# Minibinder mutations against a DUF4440 domain protein

The target is a DUF4440 domain-containing protein from Paramuricea clavata.

Target sequence: MADVKAELQSRVAKLGECFVDKKPEEIINFYTDDCRVLPPGAPAVQGKEALKAFFGAMMKFVEKVDKVENNVLEIISMDGDLATSMNTDTTYDADGKIVVTNKSLTVWKKVDGLWQIHWTAWNGDKAAPTPA

Starting binder: SPSSDQLKLLKAIIKTLEKVIDEADNDDDDDGDYDDDDKKDLKRILKELKKILKKRENGEDDDDIAFEYAVYGIRYYLQQAFGIN

This is the structural model for those sequences.
Amino acid sequence: MADVKAELQSRVAKLGECFVDKKPEEIINFYTDDCRVLPPGAPAVQGKEALKAFFGAMMKFVEKVDKVENNVLEIISMDGDLATSMNTDTTYDADGKIVVTNKSLTVWKKVDGLWQIHWTAWNGDKAAPTPA
Amino acid sequence: SPSSDQLKLLKAIIKTLEKVIDEADNDDDDDGDYDDDDKKDLKRILKELKKILKKRENGEDDDDIAFEYAVYGIRYYLQQAFGIN
Repeated sequence: MADVKAELQSRVAKLGECFVDKKPEEIINFYTDDCRVLPPGAPAVQGKEALKAFFGAMMKFVEKVDKVENNVLEIISMDGDLATSMNTDTTYDADGKIVVTNKSLTVWKKVDGLWQIHWTAWNGDKAAPTPA
Repeated sequence: SPSSDQLKLLKAIIKTLEKVIDEADNDDDDDGDYDDDDKKDLKRILKELKKILKKRENGEDDDDIAFEYAVYGIRYYLQQAFGIN
């Protein structure tokens, strides 16, 4: 359990660096080939090619990202090559101001000895605007 | 069609962003939702969205699946970073 948590923490830290570097082609290598990603306010993103387009477009506009801090808070379950974790992430701009904070539920699959994101769902900590 | 729906969505995002920027520029107090750096970023983003729209309308982008998910990514970012829906 503790060794797996350390491995997952190392993976999300490296993933965060790829987001700072704005390299969607490297980001997608943290995901399984048949991954499913469930962002708030958008349909499910299925597979690496769709995910590359989703993150790639988002990154064209992101000038404020100086640091992404990812944390594996808890491993909820493990069974063989599957693990489920609760994570948080915080994105900072160059002035150290928080741009966004998210929480996520992530299913990991160990593929060829390496933990990859298989399913993930996240949403922000900031309350959604009240509809008019 | 999905491509047509996404083009319509991109146009709606642009229109919403234009309204948000105009309202932010006309706010007489500086304690609104967006500081000067936010306003600068929103204007830069608007310029980039208009470039994407023009490229798509000119037929310079023919990958419908990539365009569809890119528009969702743009909407997601605006919501998360600026609270824009």

Every structure and binding outcome here comes from computation rather than experiment.

## The binder's third helix

Step 1. After T16K/A70T, predicted affinity is higher, and both mutations enter the parent sequence. Binder position 16, in the first helix, makes no lasting target contact either way. In the third helix, Ala70 only grazes the target's Ala53 and Ala57, whereas Thr70 rests against Ala57. The larger side chain may fill space there, but neither mutation is tested alone.

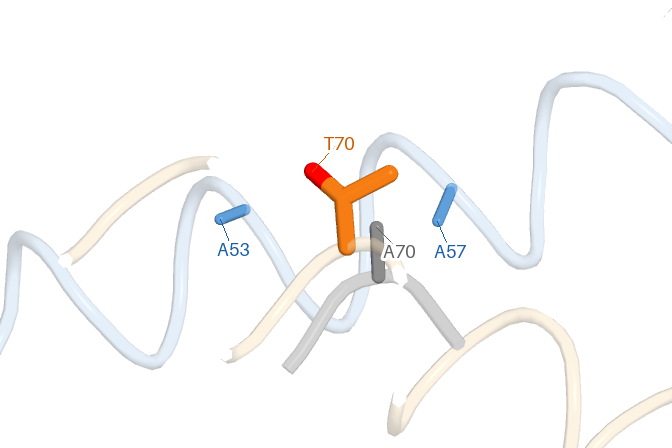
A70T beside target Ala53 and Ala57, with the old side chain gray, the new one orange and target residues blue. Each close-up shows one of several predicted models, with close polar atoms joined by dashes; the discussion ignores those that don't recur across predictions.

Step 2. The Y69A variant is predicted to bind much worse. The binder's Tyr69 lies against target Val45 and Ala50, and with alanine no reliable bound arrangement emerges. This parent sequence may depend on the ring to cover that nonpolar patch.

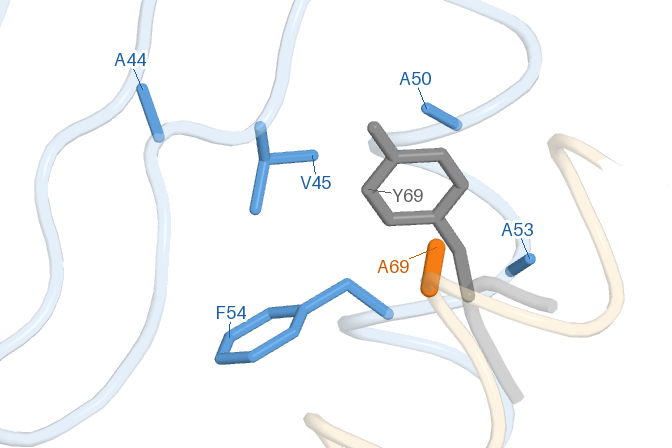
Y69A with target Ala44, Val45, Ala50, Ala53 and Phe54.

Step 3. When E48K/Y69F goes into the binder, computed affinity falls sharply. In the second helix, Glu48 pairs with target Lys60 and touches Phe61; Lys48 pairs with target Glu63 instead. Phe69, lacking the hydroxyl, keeps target Val45 but trades Ala50 for Phe54. The binder shifts, and its Thr70 leaves target Ala57. The loss cannot be assigned to either mutation from this step.

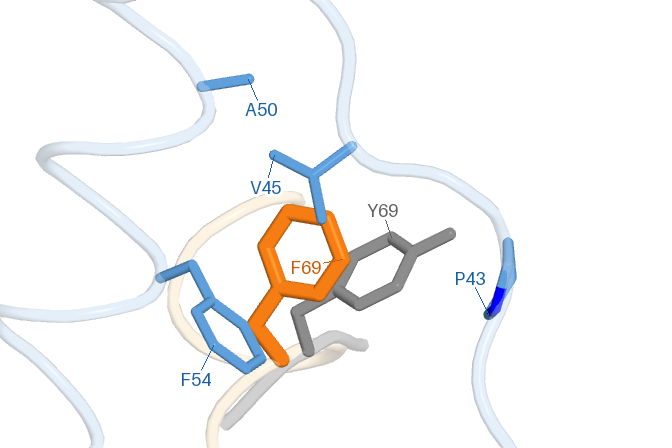
Y69F with target Pro43, Val45, Ala50 and Phe54, the old binder overlaid on the new pose.

Step 4. Relative to the parent sequence, Q80M is expected to bind worse. Gln80, in the third helix, brushes target Pro40 and Pro129. Methionine reaches target Val100, and binder Arg75 gains a hydrogen bond to the target's Gly41 backbone, but binder Tyr76 loses target Pro39. The new contacts bring no net benefit.

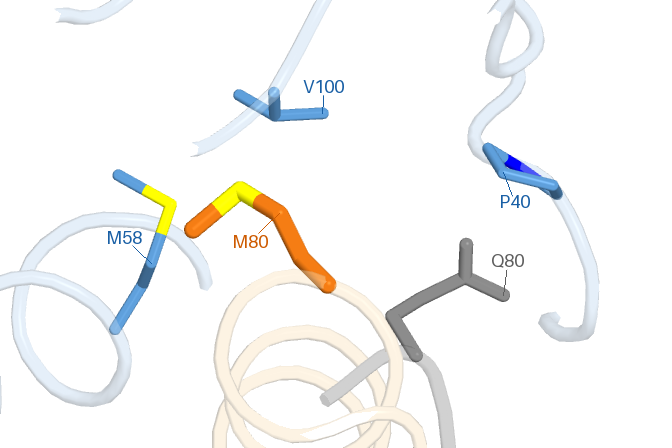
Q80M with target Pro40, Met58 and Val100.

Step 5. Here Y69S is examined, and it diminishes modelled binding. Serine hydrogen-bonds to the backbone of target Ala50 and touches Ala53 and Phe54, but gives up Val45. A small polar side chain seems an incomplete substitute for the ring in this parent sequence.

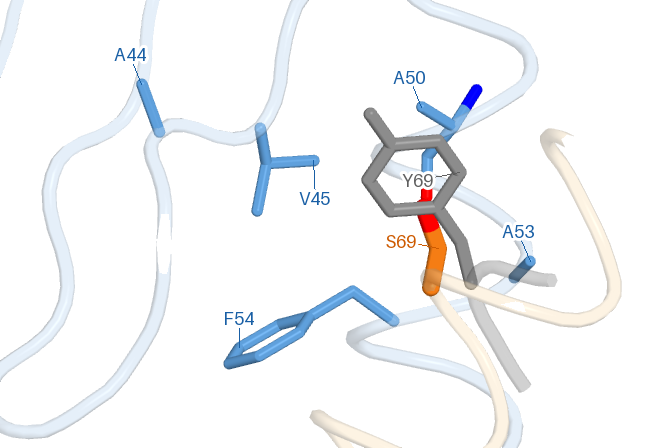
Y69S with target Ala44, Val45, Ala50, Ala53 and Phe54.

## Around the target's Phe61 and Phe54

Step 6. After E48K alone, predicted affinity is lower. The binder again shifts and exchanges its salt bridge with target Lys60 for one with Glu63, though Lys48 still touches Phe61 and hydrogen-bonds to the Lys60 backbone. Binder Tyr72 loses target Phe54. The acid probably suits the original placement better, and the larger drop in step 3 suggests that Y69F adds a cost there.

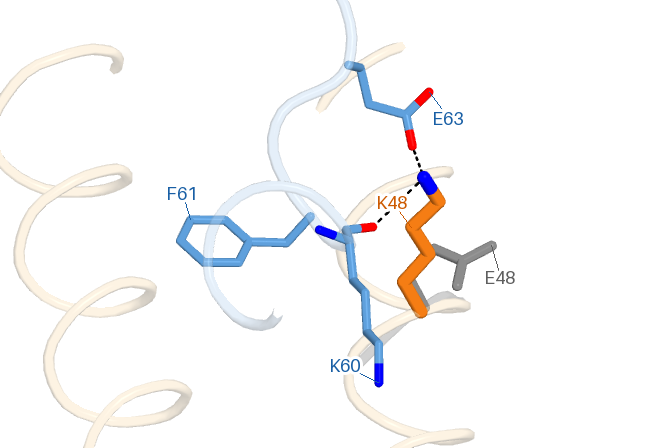
E48K with target Lys60, Phe61 and Glu63, the old binder overlaid on the new pose.

Step 7. The Y69W/Q79N variant binds far worse in the prediction. Trp69 touches target Pro43, Val45 and Phe54 but leaves Ala50, while Asn79, also in the third helix, sits closer to target Pro129 than glutamine does. The binder moves, its Thr70, Tyr72 and Tyr76 losing target Ala57, Phe54 and Pro39, respectively. The bulky indole may displace the helix, though neither mutation is isolated.

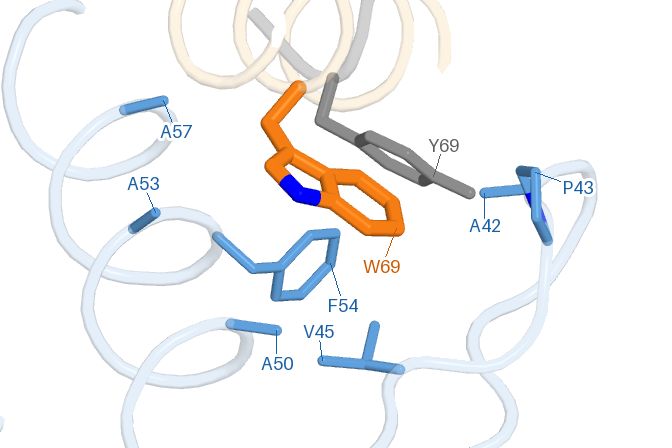
Y69W with target Ala42, Pro43, Val45, Ala50, Ala53, Phe54 and Ala57, the old binder overlaid on the new pose.

Step 8. With I45R/I52T in the binder, expected affinity falls steeply. Both positions are in the second helix, where Ile45 leans on target Phe61 and Ile52 just reaches it. The variant has no dependable docking position. Charged and polar replacements plausibly spoil the nonpolar seat for that ring, but their separate effects are unknown.

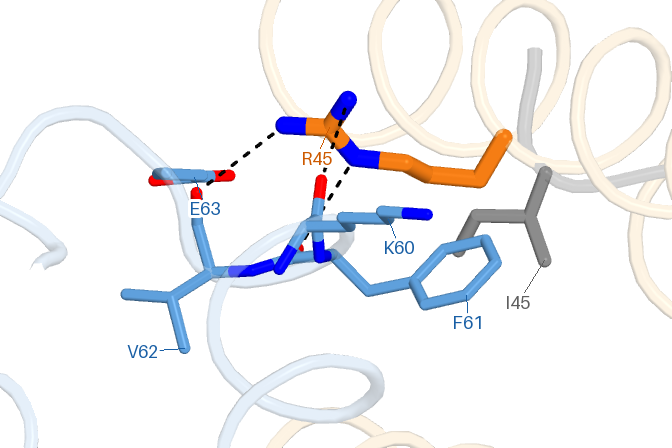
I45R with target Lys60, Phe61, Val62 and Glu63.

Step 9. Relative to the parent sequence, D41M is predicted to bind better, and it is carried forward. Asp41, in the second helix, sits near the like-charged target Glu63. Methionine removes that charge and settles against target Phe61. Less repulsion and a new nonpolar contact probably outweigh binder Leu49 leaving Phe61 and binder Arg44 losing its hydrogen bond to that residue's backbone.

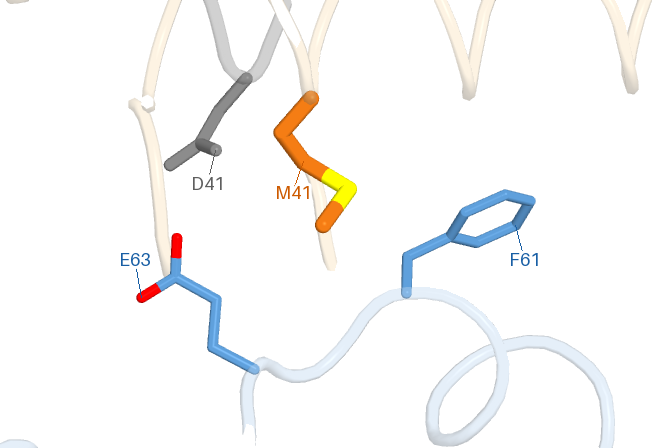
D41M with target Phe61 and Glu63.

## The target's prolines and neighboring side chains

Step 10. Here Q80M is examined in the new parent sequence, and computed binding is greatly diminished. Glutamine's light touch on target Pro40 and Pro129 disappears, and methionine finds no stable partner. Such small contact changes do not explain the size of the loss, but the direction agrees with step 4.

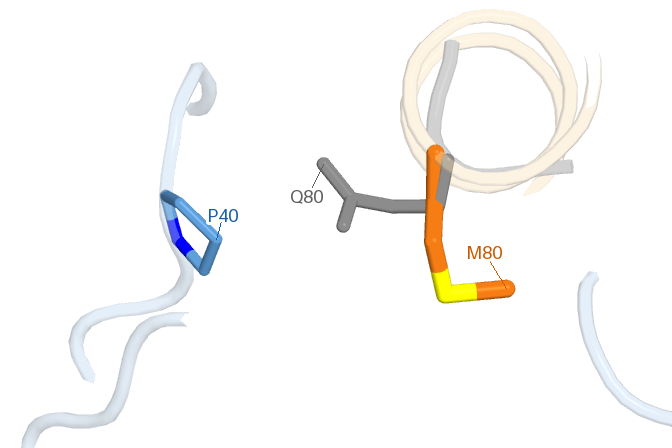
Q80M with target Pro40.

Step 11. After Y72F, predicted affinity is much lower. Tyr72, in the binder's third helix, nestles against target Pro43 and Phe54, and the variant yields no trustworthy complex. Only a hydroxyl is removed, so that group appears important, although no hydrogen bond to the target accounts for it.

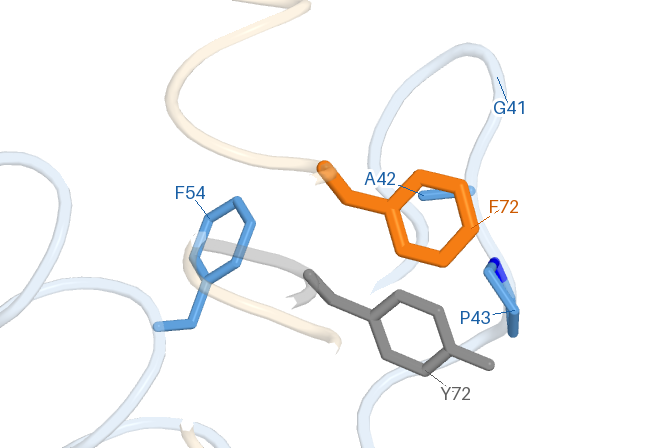
Y72F with target Gly41, Ala42, Pro43 and Phe54.

Step 12. The D33E variant is modelled to bind about as well, and is not kept. From a binder loop, either acid touches the target's terminal Ala132 and hydrogen-bonds to its backbone. The flexible surroundings presumably absorb the extra length.

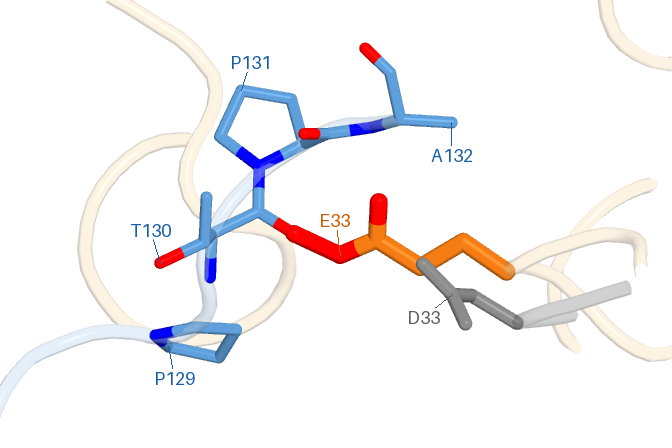
D33E with target Pro129, Thr130, Pro131 and Ala132.

Step 13. When R44E goes into the binder, computed affinity falls. Arg44, in the second helix, lies along target Phe61 and hydrogen-bonds to the Lys60 backbone. Glutamate is shorter and cannot donate that bond, and it scarcely reaches Phe61, which likely explains the decline.

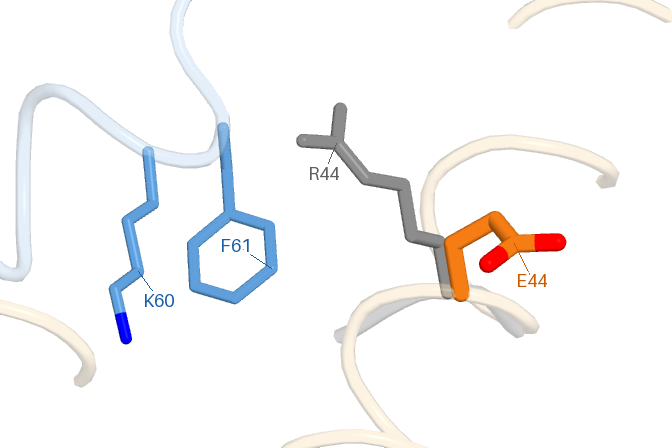
R44E with target Lys60 and Phe61.

## Along the third helix and its preceding loop

Step 14. Relative to the parent sequence, D63Y is expected to bind far worse. Asp63, in the loop before the binder's third helix, lies near the like-charged target Glu49. Tyrosine removes that apparent repulsion but makes no persistent target contact. The contacts do not explain the result; the aspartate may help shape the binder itself.

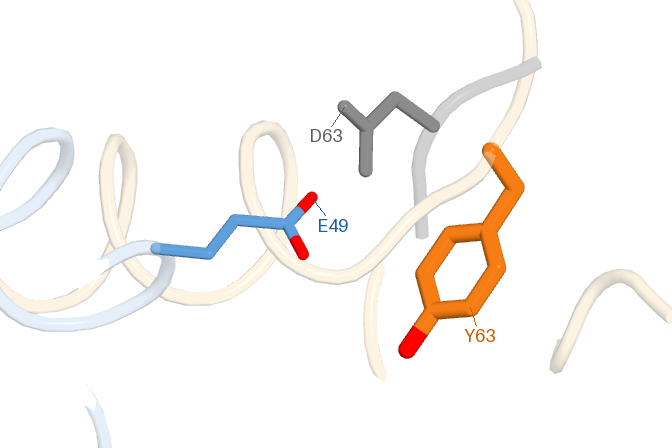
D63Y with target Glu49.

Step 15. Here Y69A is examined with Met41 in place. Predicted binding is essentially unaffected, and Tyr69 stays. In this parent sequence, tyrosine touches target Val45, Ala50 and Phe54 and hydrogen-bonds to the Ala44 backbone. Alanine keeps Ala50 and Phe54 and adds Ala53. Only D41M separates this background from that of step 2, so a firmer hold around target Phe61 may make the ring dispensable.

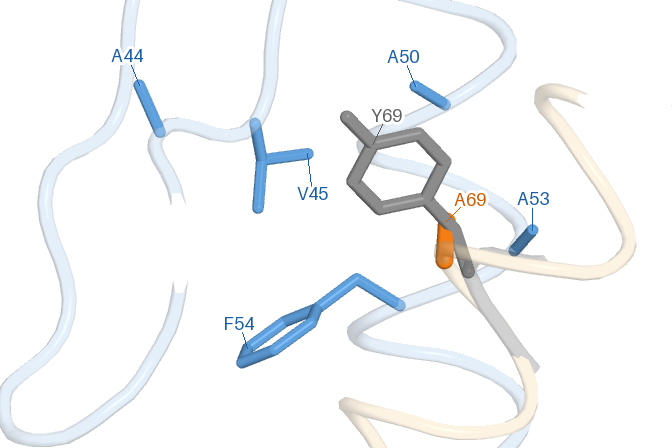
Y69A with target Ala44, Val45, Ala50, Ala53 and Phe54.

Step 16. After I65R, modelled affinity is much lower. Ile65, in the third helix, fits against target Glu49 and Ala50. Arginine leaves both and hydrogen-bonds to the target's Gln46 backbone, forming no salt bridge with Glu49. Compact nonpolar packing seems worth more here than a positive charge.

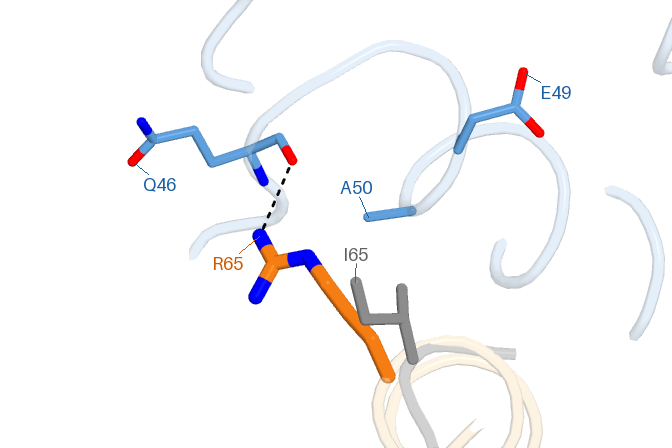
I65R with target Gln46, Glu49 and Ala50.

Step 17. The A81E variant is predicted to bind better and becomes the parent sequence. Either side chain at this third-helix position only skims target Pro129. Elsewhere, binder Arg44 gains a salt bridge to target Glu63 and binder Met41 also contacts it, while binder Asp33 loses its hydrogen bond to target Ala132. Any benefit is probably indirect, since local contacts do not explain it.

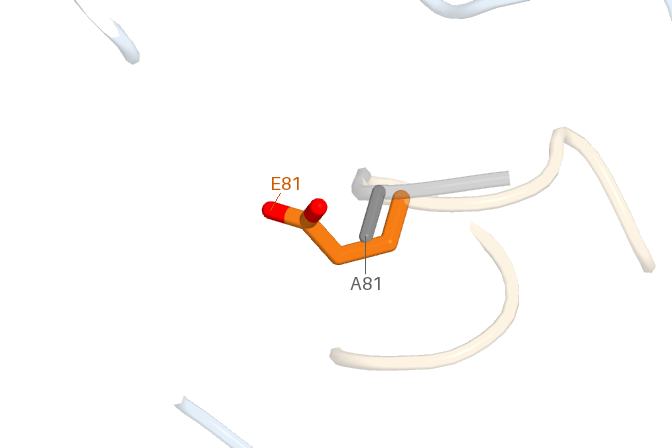
A81E, with no target residue near enough to draw.

## What this target wants from a binder

The best design carries T16K/D41M/A70T/A81E. It has a confidently modelled interface and is predicted to bind far better than the starting binder.

Final binder: SPSSDQLKLLKAIIKKLEKVIDEADNDDDDDGDYDDDDKKMLKRILKELKKILKKRENGEDDDDIAFEYTVYGIRYYLQQEFGIN

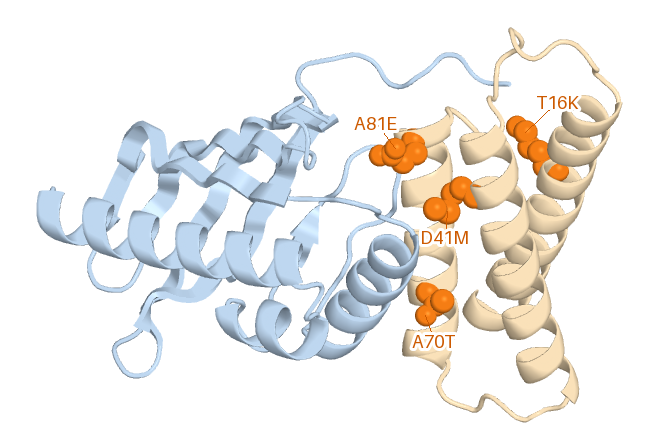
The final complex, target pale blue and binder pale orange, with side chains that differ from the start as orange spheres.

The predictions favor a nonpolar seat for target Phe61, built from binder Met41, Ile45, Ile74 and Tyr77. Around it, they favor complementary charges, with binder Arg44 facing target Glu63 and binder Glu48 facing target Lys60.

Along the third helix, they favor a nonpolar Ile65 against target Glu49 and Ala50, and tyrosine rather than phenylalanine at 72, against target Pro43 and Phe54. Thr70 meets target Ala57, though its benefit is seen only together with Lys16. Tyrosine is the safest choice at 69, with alanine tolerated once Met41 is present. Binder Tyr76 covers target Pro39, Pro40, Phe54 and Met58 and hydrogen-bonds to Trp122, but neither it nor Tyr77 is mutated, so their importance is inferred from contacts. At the edges, the predictions favor binder Asp63, Gln80 and Glu81, and accept either acid at 33.

They disfavor an acid at binder position 41 or 44, lysine at 48, arginine at 65, methionine at 80, and the joint replacement of Ile45 and Ile52 with polar residues. Removing a like-charge pair is no guarantee of better predicted binding: it accompanies a gain at position 41, where the new side chain also touches the target, and a large loss at 63, where it does not.